Side-chain replacements in a minibinder against a hemerythrin-like protein

The starting design is a 69-residue, three-helix minibinder that sits against a helical face of a hemerythrin-like domain-containing protein from Betaproteobacteria.

Target sequence: MNPVGKLCWQREFETGIGEIDLQHRTLLKLFNKVNLELREDSSSAVWERILHELLGYALYHFWCEEDLARQYGYDQEKHTDATAHFDEHLSFAETINDLRARLRAGERLAKATLIDFLRDWLARHITDSDQWLVAHILEKQRLAGERIAASARTQA

Starting binder sequence: MSEEELRRELKIDAIVAALAGGVELKGATKDTVKRFMRYYIERFIGKDLSEEEKEEIAEEIARELEEKL

Predicted structure:
């Protein structure tokens, strides 16, 4: 069976920070795995495993991005953009936790509820918010390199 | 669910999350792992846990993961 809505890597997803790009590829693989494994009649145990695995890796990735943002002053110099970015991470987590709570309350969840949310969220976040963060980091790295080069010239 | 069962479930959840990022945590210090665990607990496991409880759980998990890494 050819899964409808498979999310394939696109050139627009590339950020230029290797660690971040690797994590994004892992998230896409995880999404495609979820889309393949989750069925309309999946048990609550299957749902719990899927949501837990998804949330765990997403949290690690979000932590890495927020740590980089602080390391490069994104949260200070681009405060409004950084706040919006971190709020997207929190909103993702709140959505998944809401699904977990509904599942634990005995609600049967529709596969489309999770899959449509993930597809839209991942593509939008990677191509927008993450690009702004990475652009800031790359600019900081470039300026640092210029300062080092300028310092070397003045020591002669 | 008893407090001990809840604490054990939180510990298991956090260990699974850390193992999911295991390649990225290779060579990480205990402090780095603990900072991630605090982020994880704060956002996605903990209810209204006190700051002391969050610190204790994060420290325990970081110590256990250090022994395995």
């Amino acid at each position: 069976m050819n899964p409808v809505g498979k999310l394939c890597w696109q050139r627009e997803f590339e950020t230029g920070i290797g660690e971040i790009d690797l994590q994004h590829r892992t998230l896409l693989k995880l999404f495609n795995k979820v889309n393949l494994e989750l069925r309309e009649d999946s048990s609550s145990a299957v749902w719990e495993r899927i949501l837990h695995e998804l949330l765990g890796y997403a949290l690690y990735h979000f932590w890495c991005e927020e740590d980089l943002a602080r390391q490069y002053g994104y949260d200070q110099e681009k405060h409004t953009d950084a706040t919006a970015h971190f709020d997207e991470h929190l909103s993702f987590a709140e959505t998944i936790n809401d699904l977990r709570a509904r599942l634990r309350a005995g609600e049967r969840l529709a596969k489309a509820t999770l899959i449509d949310f993930l597809r839209d969220w991942l593509a939008r976040h990677i191509t927008d918010s993450d690009q702004w963060l990475v652009a800031h980091i790359l600019e900081k790295q470039r300026l640092a390199g210029e300062r080092i080069a300028a310092s070397a010239r003045t020591q002669a | 669910m008893s407090e001990e069962e809840l604490r054990r479930e939180l510990k298991i959840d956090a260990i699974v999350a850390a193992l999911a990022g295991g390649v990225e945590l290779k060579g990480a210090t205990k402090d780095t792992v603990k900072r991630f665990m605090r982020y994880y607990i704060e956002r996605f496991i903990g209810k209204d846990l006190s700051e002391e409880e969050k610190e204790e759980i994060a420290e325990e998990i970081a110590r256990e993961l250090e022994e395995k890494l």

The binder's second helix supplies most of the interface. Its Phe36, Tyr39, Tyr40 and Phe44 cover a hydrophobic patch formed by target Leu55, Leu59, Tyr60, Phe62, Trp63 and Ala93, while its Arg35 and Arg43 pair with target Asp67 and Glu66. The first helix reaches target His52 and Arg100, and the following loop meets target Tyr57 and Tyr60.

All structures and outcomes here are computed, and none has been checked by experiment. Replacements are always in the binder. Each mutant is built on and compared with the reference, meaning the best design so far.

Binder Thr29 is a loop residue with no lasting target contact. Does Thr29Ser make the design a weaker binder in the model?

Prediction: No, binding is about the same. Serine also stays clear of the target, so the lost methyl group probably matters little. The starting design remains the reference.

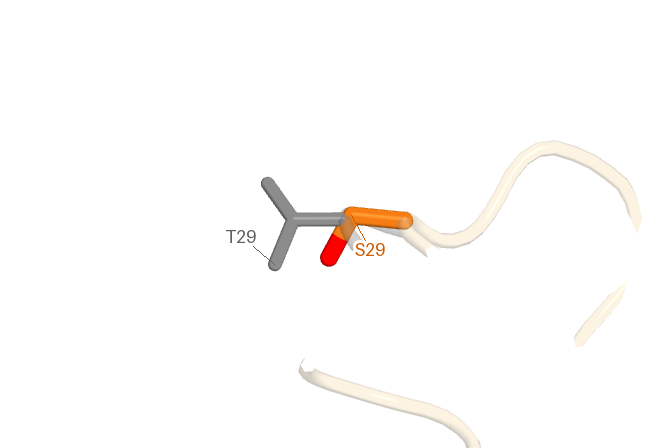
Thr29Ser, with the old side chain gray and the new one orange; target residues, blue in close-ups, are too distant to appear here. Only one of the repeated predictions is pictured each time, with dashes for its possible hydrogen bonds; some don't hold up in repeat predictions, and the text doesn't count them.

Binder Leu25, in the loop, rests on target Tyr60, and binder Tyr40 on target Leu59. True or false: Leu25Phe+Tyr40Phe would favor modelled binding.

Prediction: False; binding is essentially unaffected, and the reference stands. Binder Phe40 still meets target Leu59, suggesting that the hydroxyl is dispensable, while Phe25 finds no steady partner. Elsewhere the binder gains contacts with target His52 and Asn97 but loses its salt bridge to Arg100.

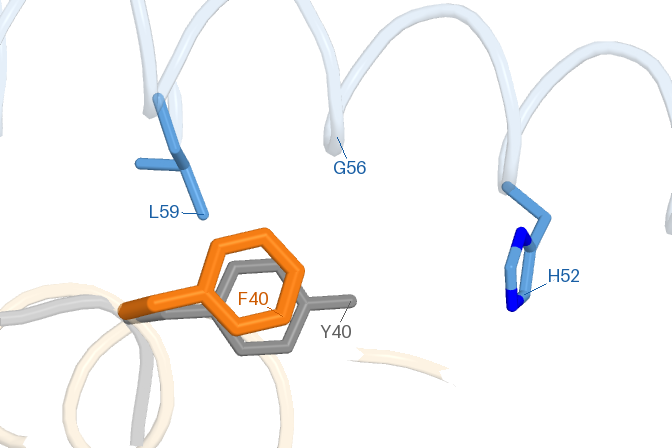
Tyr40Phe beside target His52, Gly56 and Leu59.

Binder Phe36 lies against target Tyr60 and Trp63. Binder Tyr39 contacts target Leu59, Phe62 and Trp63 and hydrogen-bonds to Glu66. In the model, does Phe36Met+Tyr39Gly tighten or loosen the complex?

Prediction: It loosens the complex greatly, and the mutant is dropped. The binder can no longer be placed reliably. Removing both rings probably strips away central packing, and glycine may also destabilize the helix, but the two replacements cannot be judged separately.

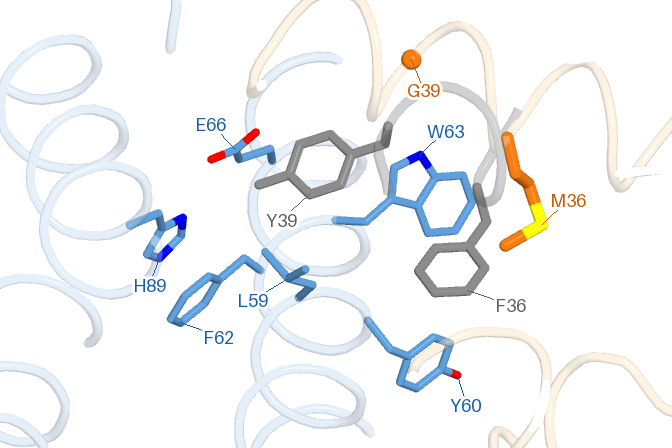
Phe36Met+Tyr39Gly with target Leu59, Tyr60, Phe62, Trp63, Glu66 and His89.

In the binder's loop, Gly21 has no steady partner, while Glu24 hydrogen-bonds to target Tyr57 and meets target Tyr60 through packing and a backbone hydrogen bond. True or false: Gly21Met+Glu24Trp would cost some predicted binding.

Prediction: True, binding is lost, and neither replacement is kept. No dependable bound arrangement emerges. Lost glutamate contacts, added bulk or reduced loop flexibility could each be responsible.

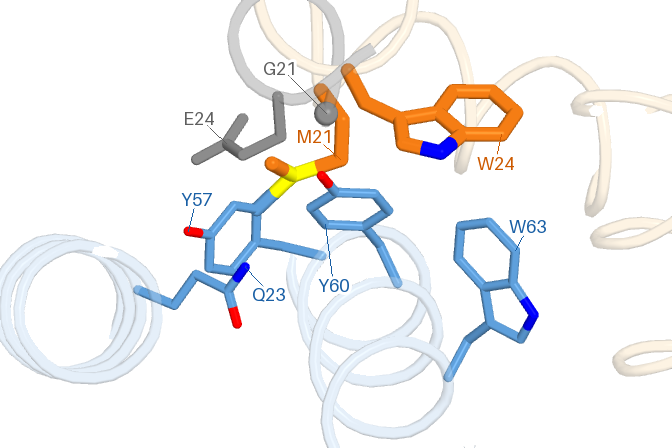
Gly21Met+Glu24Trp with target Gln23, Tyr57, Tyr60 and Trp63.

Binder Phe36 sits on target Tyr60 and Trp63, and binder Arg43 forms a salt bridge with target Glu66. Suppose Phe36Tyr+Arg43Val is introduced. What happens to computed binding?

Prediction: Binding decreases, so the reference stays. The binder's placement becomes uncertain. Losing the charge pair is a plausible cause, as is pushing a hydroxyl into a hydrophobic contact.

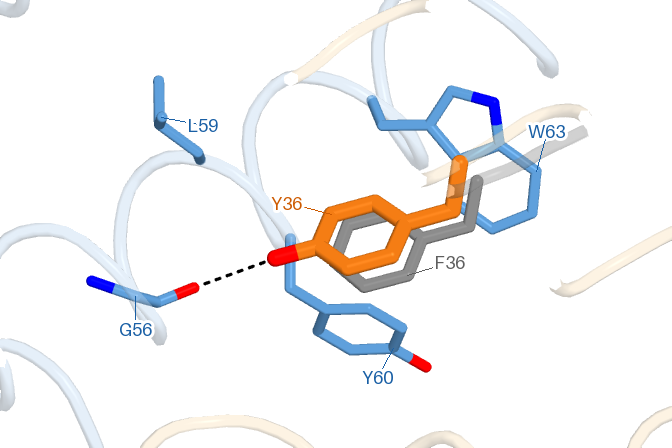
Phe36Tyr among target Gly56, Leu59, Tyr60 and Trp63.

The binder's own Glu66, on its third helix, does not engage the target. Does Glu66Lys weaken modelled binding?

Prediction: No, binding is roughly unchanged, and the replacement is not adopted. The lysine makes no steady contact either. Binder Thr32 picks up target Trp63 while binder Arg35 lets go of target Trp63 and Asp67, which suggests that this salt bridge is not essential.

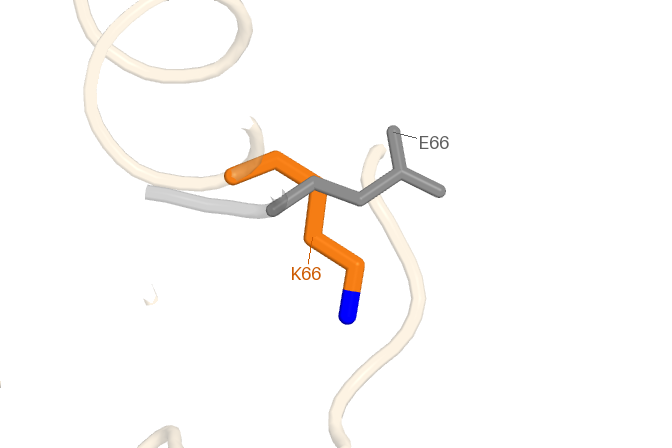
Binder Glu66Lys, with no target residue near enough to draw.

Binder Phe44, at the end of the second helix, presses against target Leu55, Leu59 and Ala93. True or false: relative to the reference, Phe44Val would favor predicted binding.

Prediction: True, and this mutant becomes the reference. Valine only grazes target Leu55, Leu59, Asn97 and Arg100, but binder Arg43 gains a backbone hydrogen bond with target Asn97. The smaller side chain may let this end of the helix settle more comfortably.

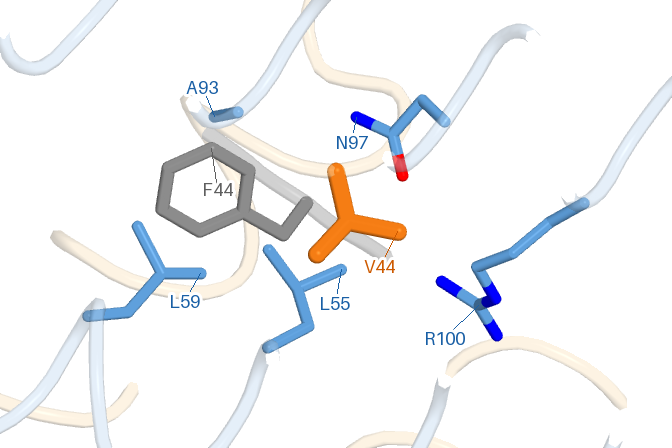
Phe44Val with target Leu55, Leu59, Ala93, Asn97 and Arg100.

Binder Val16, on the first helix, leans on target His52, while binder Ala28 is a loop residue without a regular partner. In the model, does Val16Ser+Ala28Lys tighten or loosen the complex?

Prediction: It tightens the complex greatly, and both replacements enter the reference. Ser16 only brushes target His52, and Lys28 makes no lasting contact. Binder Asp13 trades its salt bridge with target Arg100 for a backbone hydrogen bond with His52, and binder Arg35 leaves target Trp63. A small polar neighbor may suit the histidine better, although a contribution from the lysine cannot be excluded.

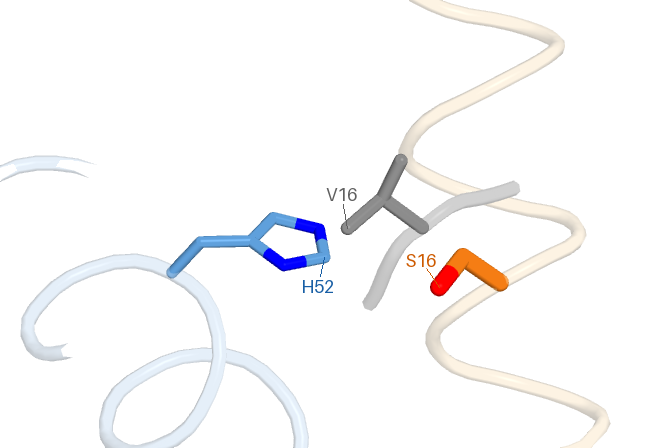
Val16Ser next to target His52.

Binder Asp13 now has that backbone hydrogen bond with target His52, and binder Ala20, in the loop, has no steady contact. True or false: Asp13Glu+Ala20Val would cost some computed binding.

Prediction: True, a great deal is lost, and the reference holds. Glu13 keeps the bond, lies against target His52 and forms salt bridges with target Arg100 and Arg104. Val20 meets target Glu53 and Tyr57. Binder Glu24 does lose its backbone hydrogen bond with target Tyr60, but the otherwise richer contacts do not explain the result.

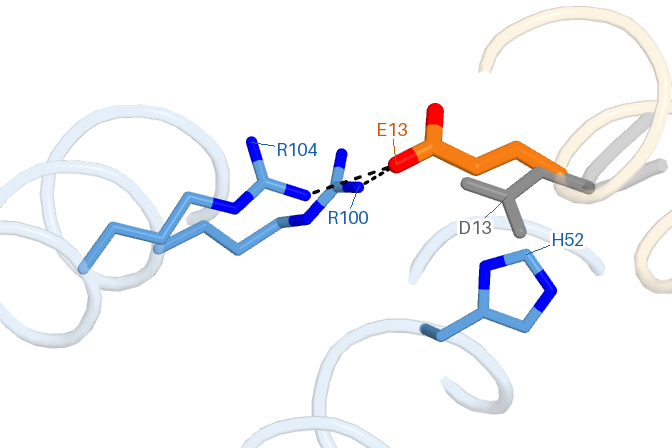
Asp13Glu with target His52, Arg100 and Arg104.

Suppose Asp13Glu is introduced alone, again replacing the aspartate bonded to target His52. What happens to modelled binding?

Prediction: Binding decreases sharply, so this replacement is harmful by itself and is discarded. Glu13 rests on target His52 and pairs with Arg100 but lacks the backbone hydrogen bond. Since the previous mutant keeps that bond and also fares badly, the likelier problem is that the longer side chain fits poorly here.

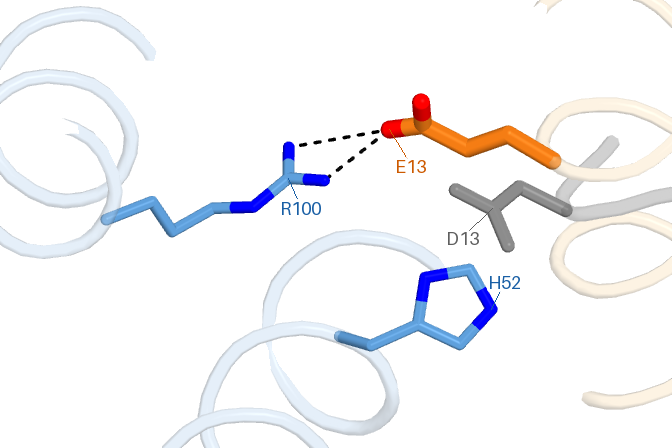
Asp13Glu with target His52 and Arg100.

In the reference, binder Arg43 lies along target Leu59 and shares a backbone hydrogen bond with target Asn97. Does Arg43Glu make a weaker binder in the model?

Prediction: Yes, far weaker, and arginine stays. Glu43 touches target Leu59 and Leu90 but loses the bond with Asn97, and contacts gained elsewhere do not compensate. The charge reversal also puts a carboxylate near target Glu66, where repulsion is likely.

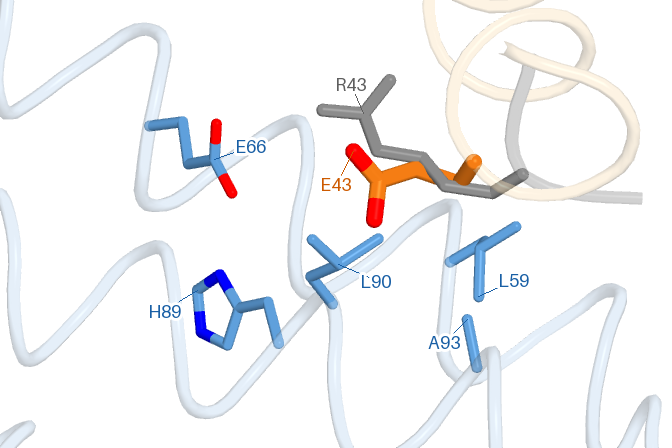
Arg43Glu among target Leu59, Glu66, His89, Leu90 and Ala93.

Binder Lys68, on the third helix, has no target partner, while binder Asp13 bonds to target His52. True or false: Asp13Glu+Lys68Leu would favor predicted binding.

Prediction: False; it disfavors binding and is set aside. Glu13 pairs with target Arg100 in place of the His52 bond, and Leu68 stays off the interface. The loss is milder than with Asp13Glu alone, for reasons the contacts do not reveal.

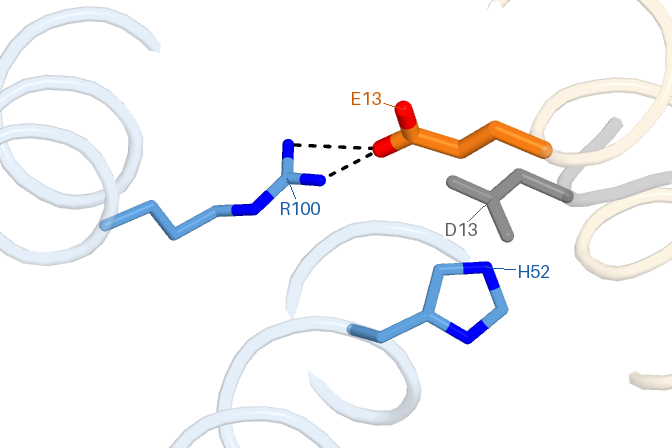
The Asp13Glu site of Asp13Glu+Lys68Leu, with target His52 and Arg100.

Binder Ala20 and Ile45 lie in different loops, and neither holds a steady target contact. In the model, does Ala20Val+Ile45Ala tighten or loosen the complex?

Prediction: It tightens the complex, and the pair is carried forward. Val20 rests against target Glu53, while Ala45 has no partner. Binder Ser16 gains a hydrogen bond to target His52, and binder Asp13 and Arg35 recover target Arg100 and Trp63, respectively. Valine may help seat the loop, but neither replacement is tested alone.

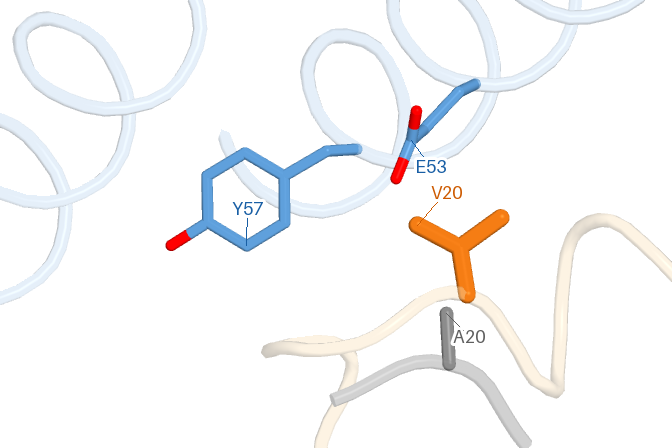
Ala20Val beside target Glu53 and Tyr57.

Binder Ile57 belongs to the third helix and lies outside the interface. True or false: Ile57Leu would cost some modelled binding.

Prediction: False; binding is retained at about the same level, and the reference is unchanged. Leucine is a similar hydrophobic residue and also stays off the target. The hydrogen bond from binder Ser16 to target His52 disappears, apparently at little cost.

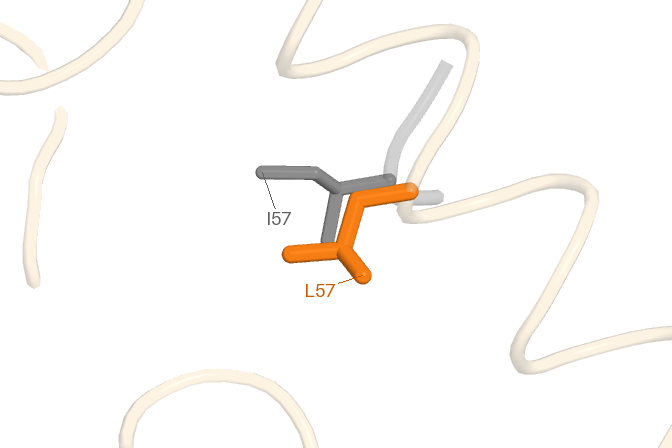
Binder Ile57Leu, with no target residue within drawing range.

Binder Gly22, in the loop, lightly touches target Tyr57 and Tyr60. Suppose Gly22Ala is introduced. What happens to computed binding?

Prediction: Binding falls steeply, so glycine is kept. Ala22 has no steady contact, and binder Val23 comes away from both target tyrosines while binder Glu24 gains contacts with them. Binder Ser16 also loses its bond to target His52. Glycine allows backbone angles that are unfavorable for alanine, so the added methyl probably reshapes the loop.

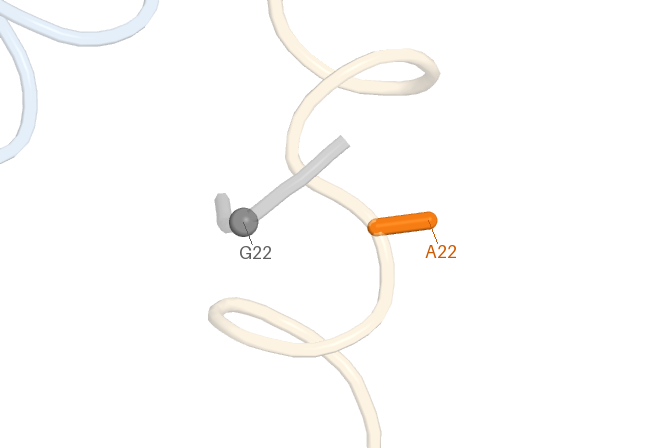
Gly22Ala, with the old binder superimposed on the new pose and no target residue close enough to show.

Binder Ala17, on the first helix, skims target His52 and Gly56. Binder Arg35 lies on target Trp63 and pairs with Asp67. Does Ala17Arg+Arg35Lys weaken predicted binding?

Prediction: Yes, greatly, and the mutant is rejected. Arg17 presses on target Gly56, while Lys35 hardly reaches target Trp63 and lacks the salt bridge. Binder Asp13 and Ser16 lose hydrogen bonds with target His52, and binder Val20 leaves target Glu53. The bulky arginine may wedge the first helix away, though the lysine could share the blame.

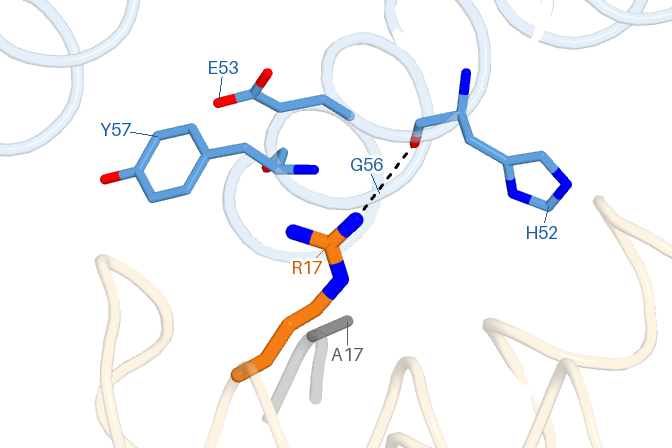
Ala17Arg near target His52, Glu53, Gly56 and Tyr57, with the old binder superimposed on the new pose.

The best design overall carries Val16Ser+Ala20Val+Ala28Lys+Phe44Val+Ile45Ala. It is predicted to bind far better than the starting design, and its interface is modelled with confidence.

Final binder sequence: MSEEELRRELKIDAISAALVGGVELKGKTKDTVKRFMRYYIERVAGKDLSEEEKEEIAEEIARELEEKL

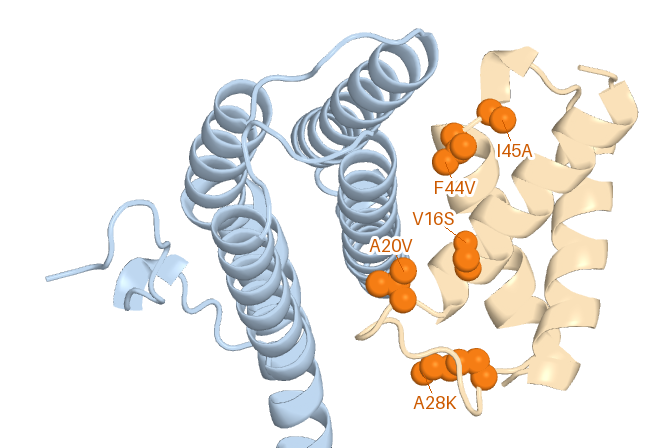
The final complex, with the target pale blue, the binder pale orange and the side chains that differ from the start as orange spheres.

Against this target, the predictions favor aromatic residues at binder positions 36 and 39, covering target Leu59, Tyr60, Phe62 and Trp63, although the evidence comes from paired replacements. Position 40 appears to accept tyrosine or phenylalanine. Arginine suits position 43, where it lies on target Leu59 and Ala93, pairs with Glu66 and shares a backbone hydrogen bond with Asn97. Arginine is also the safer choice at binder position 35, beside target Trp63 and Asp67.

Around that center, the predictions favor modest side chains: valine over phenylalanine at binder position 44, aspartate at 13 beside target His52, and glycine at 22, which seems to keep binder Val23 on target Tyr57 and Tyr60. Binder Ser16 and Val20 are favored too, though only shown to help alongside Lys28 and Ala45, respectively. The changes to avoid are glutamate at binder position 13 or 43, alanine at 22 and probably bulk at 17, even when they bring new contacts.